Scientist: The target is a response regulator transcription factor from Sphingobacteriales, possibly just one domain, and the binder is a nanobody.

Target: MVKRILIIEDDPGILELLYFIFETEGYKVDGFLKGKSAADITLLKPDLIILDIRIEGFAQTGDQICADLKAIIPPYNTPVLLLSAEKNLSQLAAACFSDSFLAKPFDLNTLLKRVSELAA

Starting nanobody: QVQLVESGGGLVQTGGSLRLSCAASGRTDDVLETGWFRQAPGKEREFVSSITWNLGRTFYANSVKGRFTISRDNAKNTVYLQMNSLKAEDTAVYYCAAATYFPRDREAPENYAYWGQGTQVTVSS

Modelled complex:
């Protein structure tokens, strides 16, 4: 079964790079430049969610969206990876209960390995 | 608000060539992928080709591979479709479409936010 990745990344160059890389690895990808609420994300039924923390022009940060996803009742089990340049990334990831995080700039092989483990 | 204006359609004989242009204006910063769809009388709108703005990746429907070439000029916010070796089956209204996200199905018209008014291509024998 083909795994589906949803990405929210407000840098269009990074977004297109991620879209290309994950498609090449065999994933189906929805890549968004603009933010989406937790409710809107769940409607797309992703197998993995990748969120930037700072999302220009959106009311929530990626860690706030992650917190909303983790607060869904009954529990919503799709894993969340935070991908960010924020200095306090590990603290934000812990606070929102993200399944993983990776700092920008990132090594592509590290990202691919992390994603394959989360989507398994 | 993104406005798309197609041009370059017309009447051409089988085996001939046409070049379509799609000029984008307005808030084009939000456009990530621009594509061409076509609609023949009595048929559904179908994907023809698309190109991504940042990496310039190109995609083609099987029916046009090897005959059509999509390209872009980012300085002019314009996408081109060079159509060679035209066949009667290529007769359609050709629409330019712009996506503001990268969809899992680029061939689905519902995933494109902005559309031009279309340009007629007629291929006669």
């Amino acid at each position: 079964m083909v795994k589906r990745i949803l990405i929210i990344e407000d840098d269009p160059g990074i977004l297109e790079l991620l879209y290309f890389i994950f498609e090449t690895e065999g994933y189906k990808v929805d890549g968004f430049l603009k933010g989406k609420s937790a409710a809107d994300i769940t409607l797309l039924k992703p197998d993995l969610i990748i969120l930037d923390i700072r999302i220009e022009g959106f009311a929530q940060t990626g860690d706030q969206i992650c917190a909303d996803l983790k607060a869904i009742i009954p529990p919503y089990n799709t894993p969340v990876l935070l991908l960010s340049a924020e200095k306090n990334l590990s603290q934000l990831a812990a606070a929102c209960f993200s399944d993983s995080f990776l700092a920008k700039p990132f090594d592509l092989n590290t990202l691919l390995k992390r994603v394959s483990e989360l989507a398994a | 608000q993104v406005q798309l204006v197609e041009s370059g359609g017309g009447l051409v004989q089988t085996g001939g060539s046409l070049r379509l242009s799609c000029a984008a204006s307005g808030r084009t910063d939000d456009v990530l992928e621009t594509g061409w769809f076509r609609q023949a009388p009595g048929k559904e709108r179908e994907f023809v080709s698309s190109i991504t703005w940042n990496l310039g990746r190109t995609f083609y429907a099987n029916s046009v591979k090897g005959r059509f070439t999509i390209s872009r000029d980012n300085a002019k916010n314009t996408v081109y479709l060079q159509m060679n070796s035209l066949k009667a089956e290529d007769t359609a209204v050709y629409y330019c479409a712009a996506a503001t996200y990268f969809p899992r199905d680029r061939e689905a018209p519902e995933n494109y936010a902005y559309w031009g008014q279309g340009t007629q291509v007629t291929v006669s024998s």

How does the starting design sit?

Colleague: All the structures and outcomes here are computer predictions, not measurements. Numbering runs sequentially along each chain, without an antibody scheme. The binder's CDR2 lies against a target helix, with T52, N54 and L55 at E16, and R57 at F20 and E23. In CDR3, F102, P103 and R106 meet that helix too, while Y101, F102 and R104 follow the target strand from K28 to F32. In CDR1, the binder's D30 and L32 meet the target's K34 and L33, respectively.

Scientist: Might the W53R variant be expected to bind the target more poorly?

Colleague: No, it should bind better, and it becomes the baseline. In CDR2, tryptophan only grazes the target's E16, whereas arginine rests against P12. That new packing may outweigh a lost hydrogen bond between the binder's N54 and E16.

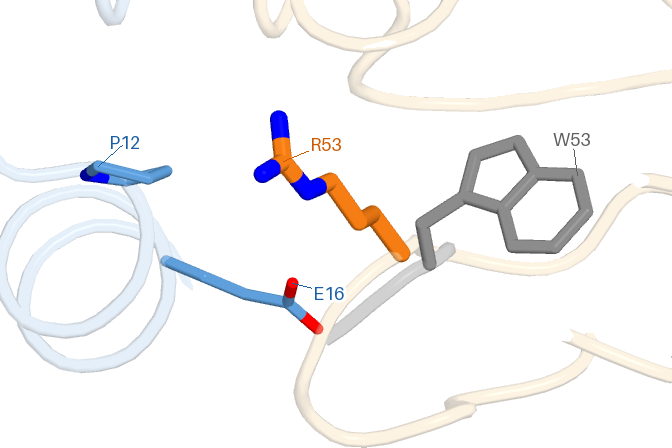
W53R beside the target's P12 and E16, with the old side chain gray, the new one orange and target residues blue. Dashes in these pictures mark polar contacts in a single prediction; the text follows the consensus of the predictions, so the two can differ.

Scientist: Does the L55M variant hold onto the target as well as the baseline?

Colleague: Yes, just as well by prediction, so the baseline stays. Methionine, similarly hydrophobic, keeps leucine's packing on the target's E16 and F20 and its backbone hydrogen bond to E16.

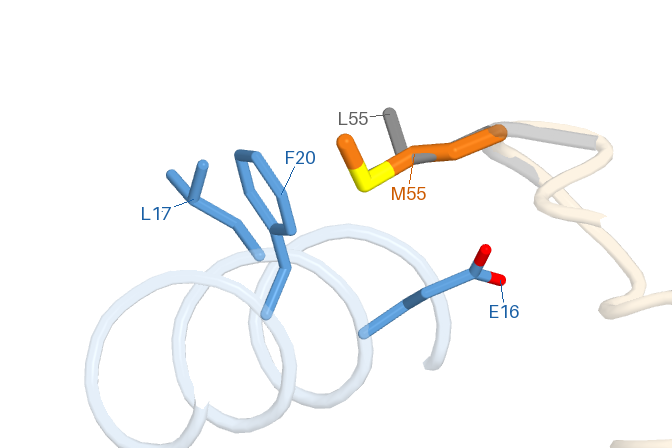
L55M with the target's E16, L17 and F20.

Scientist: Is the binder worse after R57N?

Colleague: Yes, it is predicted to bind worse, so R57 stays. Asparagine still touches the target's F20, but it is short and neutral, and losing the salt bridge to E23 is the likely cost.

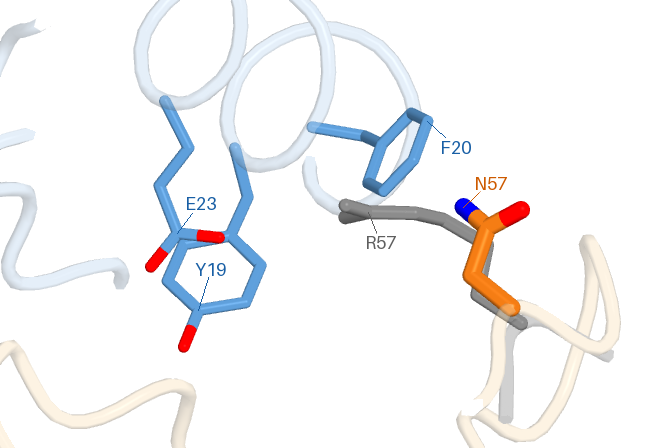
R57N with the target's Y19, F20 and E23.

Scientist: Is the N54L version a better binder than the baseline?

Colleague: Yes, it is the better binder in the model, and N54L is carried forward. Asparagine lies against the target's G13 and E16. Leucine keeps the backbone hydrogen bond to E16 and takes over packing on P12 from the binder's R53. Proline's nonpolar ring plausibly suits a hydrophobic partner.

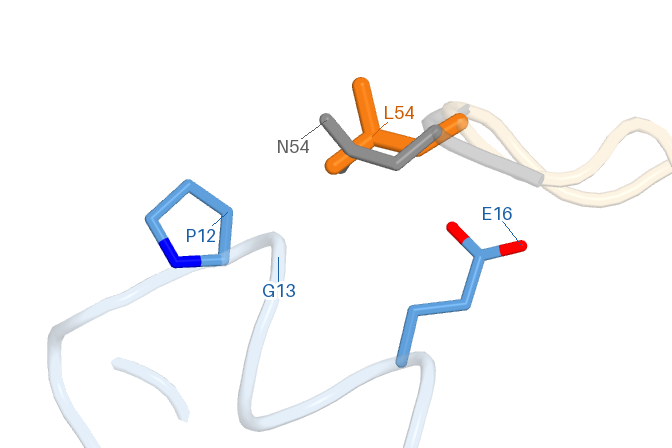
N54L with the target's P12, G13 and E16.

Scientist: Is D30Y/R57Y/Y101F likely to hurt the interaction?

Colleague: Yes, it likely hurts a great deal, and none of it is kept. The binder's positions 30 and 57 lose their salt bridges to K34 and E23, though Y57 lies against the target's E16 and F20. F101 still meets F32, and the binder's L55 shifts from F20 to L17. The lost charge pairs are suspects, but no single replacement can be blamed.

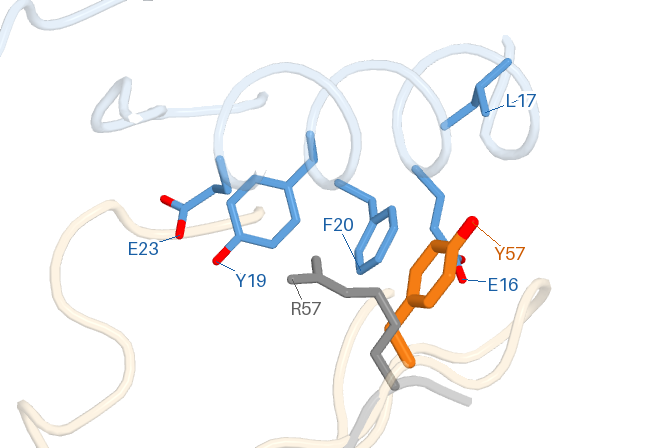
R57Y with the target's E16, L17, Y19, F20 and E23.

Scientist: Might L55F be expected to weaken binding?

Colleague: No, binding should be similar, and the baseline is unchanged. Phenylalanine keeps both contacts with the target's E16 but leans on L17 instead of F20, apparently an even trade of hydrophobic partners.

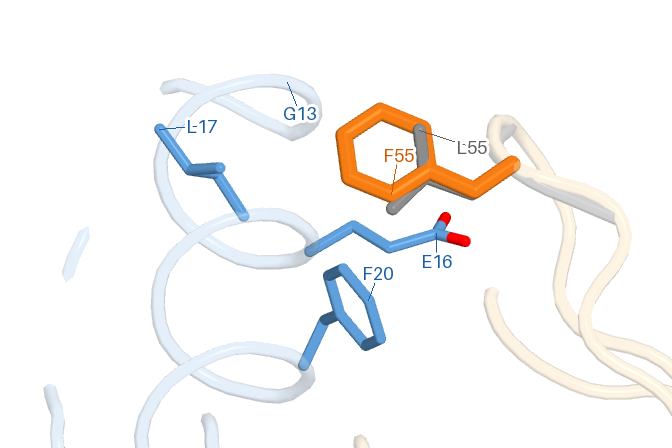
L55F with the target's G13, E16, L17 and F20.

Scientist: Does the Y101N variant hold on as well as the baseline?

Colleague: No, it is predicted to hold on less well, so tyrosine stays. Both residues touch the target's F32, but a small amide probably offers that ring a poorer surface than another ring does.

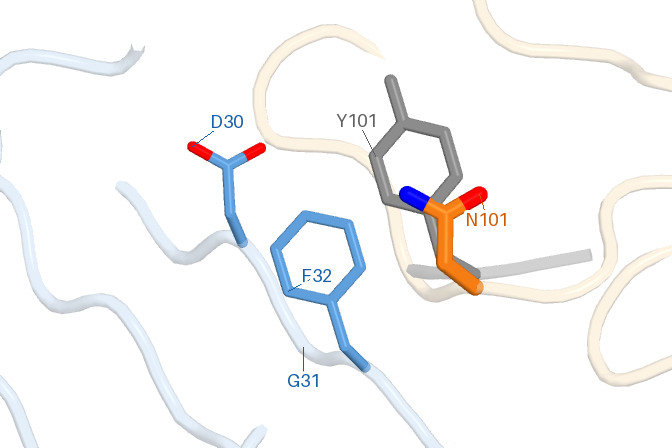
Y101N with the target's D30, G31 and F32.

Scientist: Is the binder worse after D30G/L55F/T100E?

Colleague: No, its computed binding is about the same, and the baseline stands. The binder's G30 gives up the salt bridge to K34 and only brushes L33. E100 grazes the target's K34, where threonine has no lasting contact, and F55 again moves to L17. That bridge seems dispensable, at least in this combination.

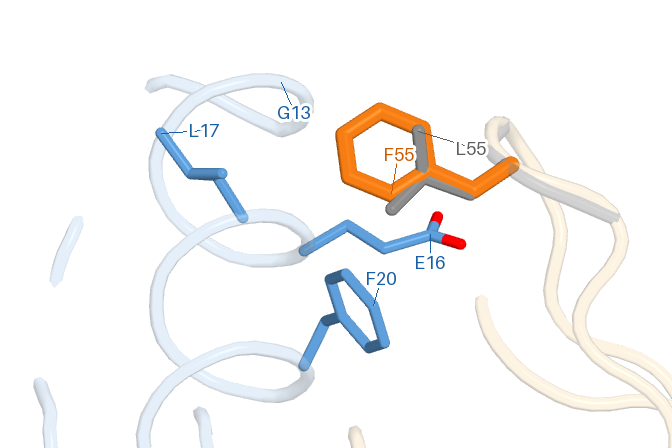
L55F, one of this variant's replacements, with the target's G13, E16, L17 and F20.

Scientist: Is the R57E version better than the baseline?

Colleague: No, it is predicted to be a far poorer binder and is dropped. Glutamate still touches the target's F20, but replaces the partner of E23 with a like charge, which probably repels it. The binder's L55 also loses F20.

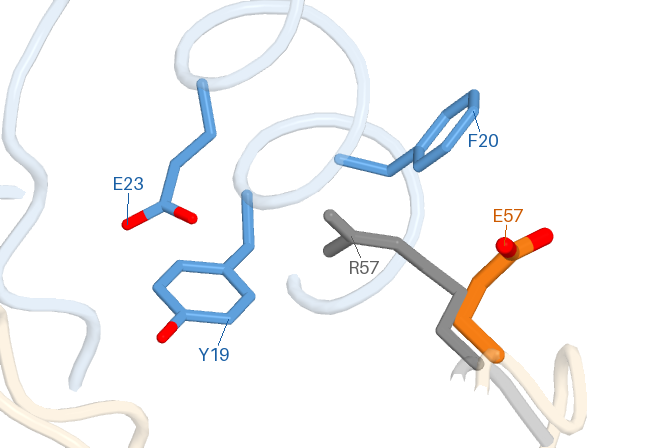
R57E with the target's Y19, F20 and E23.

Scientist: Is R104L likely to hurt the interaction?

Colleague: Yes, it likely hurts badly, so the baseline keeps arginine. R104 forms a salt bridge with the target's D30 and a hydrogen bond to the backbone of L44, despite lying near the positive R4. Leucine loses both, while still packing along the strand and keeping backbone hydrogen bonds to V29 and D30. Those losses may contribute, but this doesn't establish that the position needs a charge.

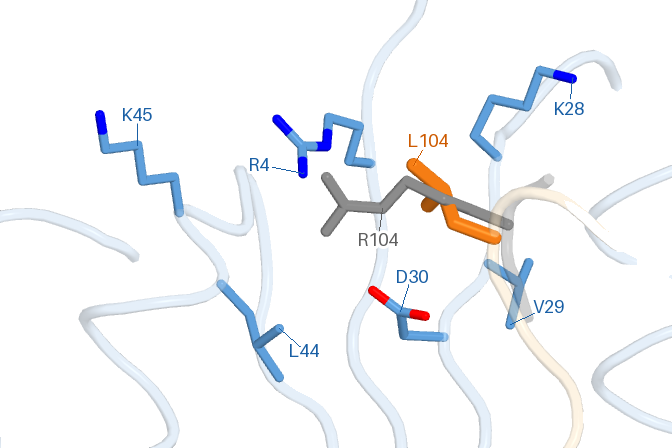
R104L with the target's R4, K28, V29, D30, L44 and K45.

Scientist: Might L54N/A99L/Y101R be expected to bind more poorly?

Colleague: Yes, poorer binding is expected, and the set is dropped. N54 trades packing on the target's P12 for hydrogen bonds to its backbone and to E16. R101 stays on F32 and adds a salt bridge to the target's D30, while position 99 makes no stable contact either way. Undoing N54L may contribute, and the extra polar bonds don't rescue the combination.

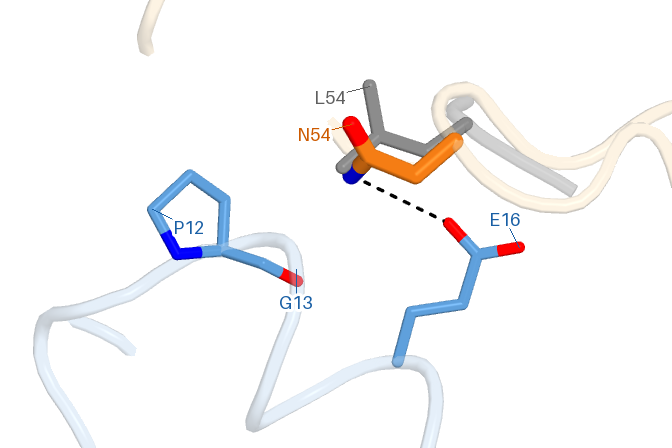
L54N with the target's P12, G13 and E16.

Scientist: Does the T52K variant hold on as well as the baseline?

Colleague: No, its predicted hold is much weaker, so threonine stays. T52 hydrogen-bonds to the target's E16. Lysine lies against E16 and Y19 with neither that bond nor a salt bridge, suggesting that a short, well-placed hydroxyl matters more here than an opposite charge.

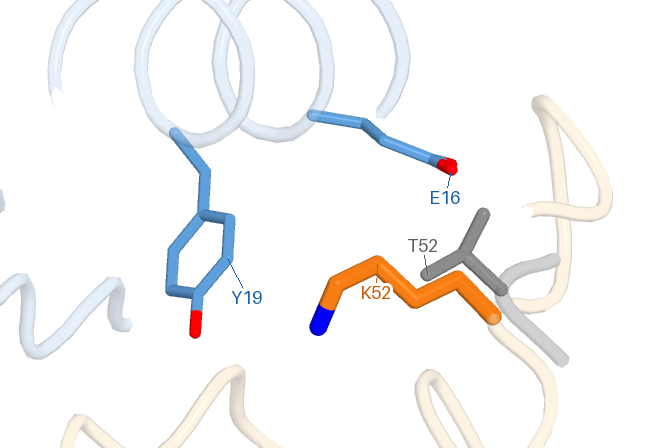
T52K with the target's E16 and Y19.

Scientist: Is the binder worse after R57K?

Colleague: Yes, far worse in the prediction, and R57 remains. Lysine keeps the charge and touches the target's F20, as the binder's F59 now does, but the E23 salt bridge disappears. Arginine's longer reach and broad guanidinium group may be what makes that pairing possible.

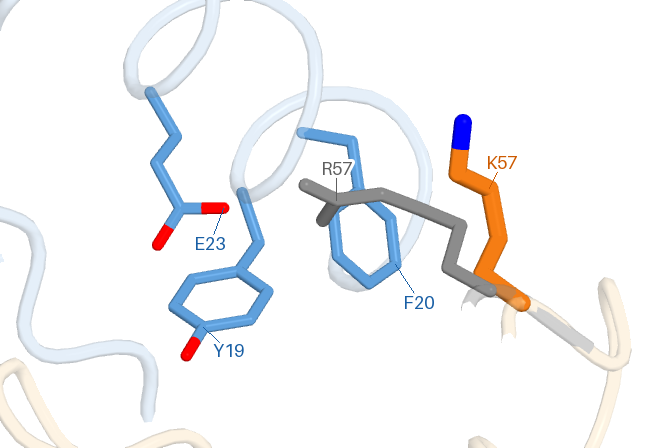
R57K with the target's Y19, F20 and E23.

Scientist: Is the F102Y version better than the baseline?

Colleague: No, they are predicted to be on par, so phenylalanine stays. Tyrosine keeps the packing on the target's L15, E16 and Y19 and the backbone bond with G31. It adds packing on G31 and a hydrogen bond to E16, and the binder's E33 bonds to Y19. The new bonds may only repay the cost of shedding water.

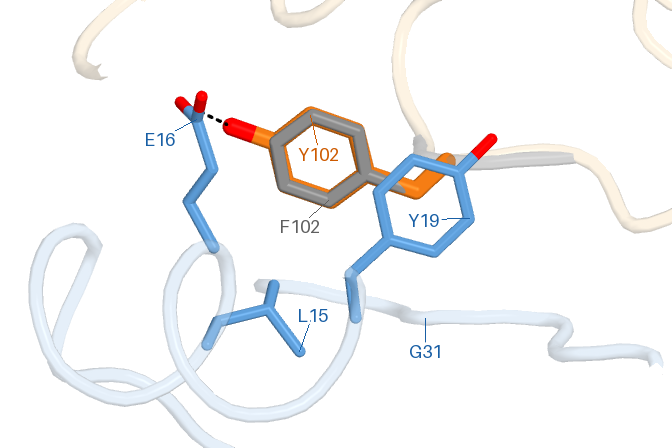
F102Y with the target's L15, E16, Y19 and G31.

Scientist: Is R27K/R53K/Y101H likely to hurt the interaction?

Colleague: No, the predicted interaction stays about the same, as does the baseline. In CDR1, K27 no longer sits near the target's like-charged K34. Position 53 remains marginal, with lysine just skimming E16. H101 keeps a ring against the target's F32, which may suffice, though the replacements could offset one another.

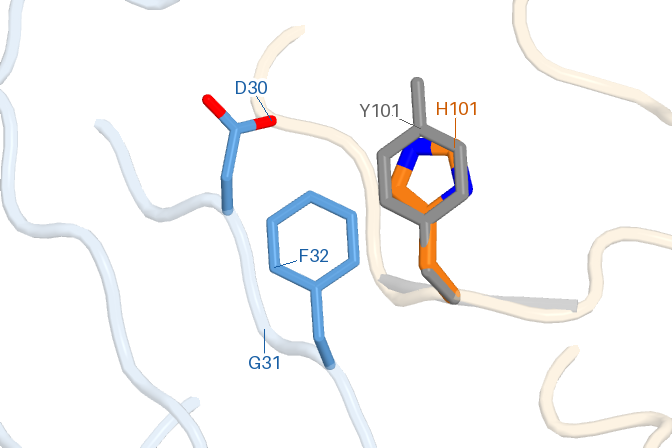
Y101H with the target's D30, G31 and F32.

Scientist: Might L55F/A99L/R104P be expected to bind more poorly?

Colleague: No, it should bind better, and all three enter the baseline. P104 rests on the target's K28, V29 and D30, without arginine's hydrogen bonds, salt bridge or closeness to R4. F55 moves to L17, and L99 has no lasting target contact. The binder's T52 gains packing on E16, while L54 loses its backbone bond there. Proline might stiffen CDR3, but the contacts don't explain the gain. L55F alone makes little difference, and neither other replacement is isolated.

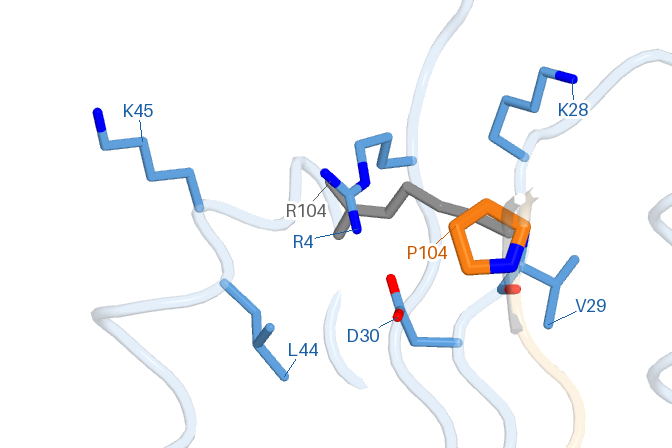
R104P with the target's R4, K28, V29, D30, L44 and K45.

Scientist: Does the P104V variant hold on as well as this baseline?

Colleague: Yes, just as well in the model, and proline stays. Valine covers the same target residues and restores backbone hydrogen bonds to V29 and D30. Compact nonpolar residues seem to suit this spot. Leucine's similar contacts leave its poor showing unexplained, though it sits in a different background.

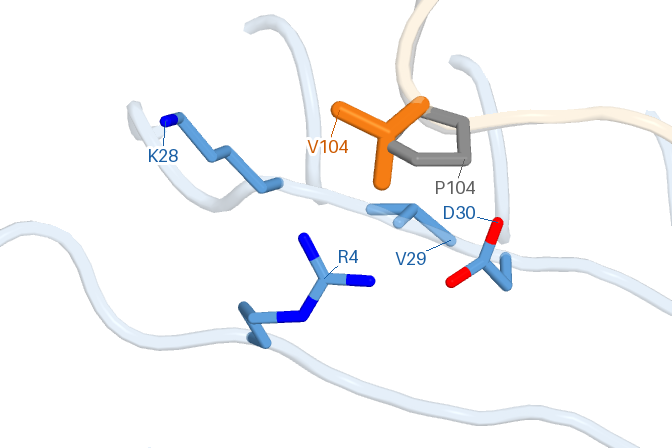
P104V with the target's R4, K28, V29 and D30.

Scientist: Is the binder worse after L54N/F55L/P104S?

Colleague: Yes, it is predicted to bind worse, so the baseline holds. N54 regains a backbone bond to the target's E16 but leaves P12, and L55 returns from L17 to F20. S104 makes backbone bonds to V29 and D30 but packs only against K28. Reduced nonpolar packing is a plausible cause, though the replacements can't be separated.

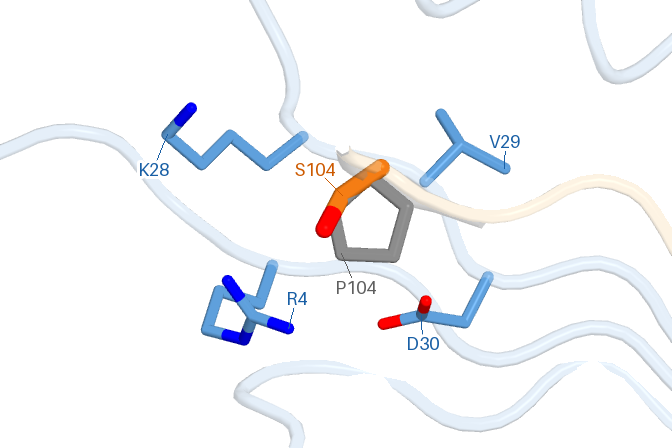
P104S with the target's R4, K28, V29 and D30.

Scientist: Which design comes out best overall?

Colleague: The one carrying W53R/N54L/L55F/A99L/R104P. It is predicted to bind far better than the start, with a confidently modelled interface.

Final nanobody: QVQLVESGGGLVQTGGSLRLSCAASGRTDDVLETGWFRQAPGKEREFVSSITRLFGRTFYANSVKGRFTISRDNAKNTVYLQMNSLKAEDTAVYYCAALTYFPPDREAPENYAYWGQGTQVTVSS

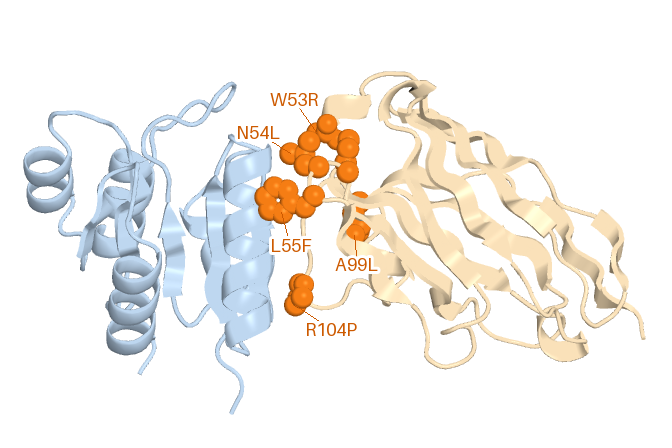
The final complex, with the target pale blue, the binder pale orange and side chains that differ from the start as orange spheres.

Scientist: What does this target want from a binder?

Colleague: Along the helix, the predictions favor threonine at binder position 52 for the target's E16, leucine at 54 for P12, and arginine at 57 for F20 and E23. Position 55 accepts leucine, methionine or phenylalanine, and 53 does better with arginine than tryptophan. Along the strand, they favor a ring at 101 against F32, phenylalanine or tyrosine at 102, and proline or valine at 104, at least alongside F55 and L99. The binder's P103 and R106 also bond to Y19, and R106 pairs with E23, though neither is varied.

They argue against replacing R57, even with lysine, and against lysine at 52, asparagine at 54 or 101, and R104L on its own. Extra hydrogen bonds or salt bridges are no guarantee of better predicted binding, particularly when they come at the expense of nonpolar packing.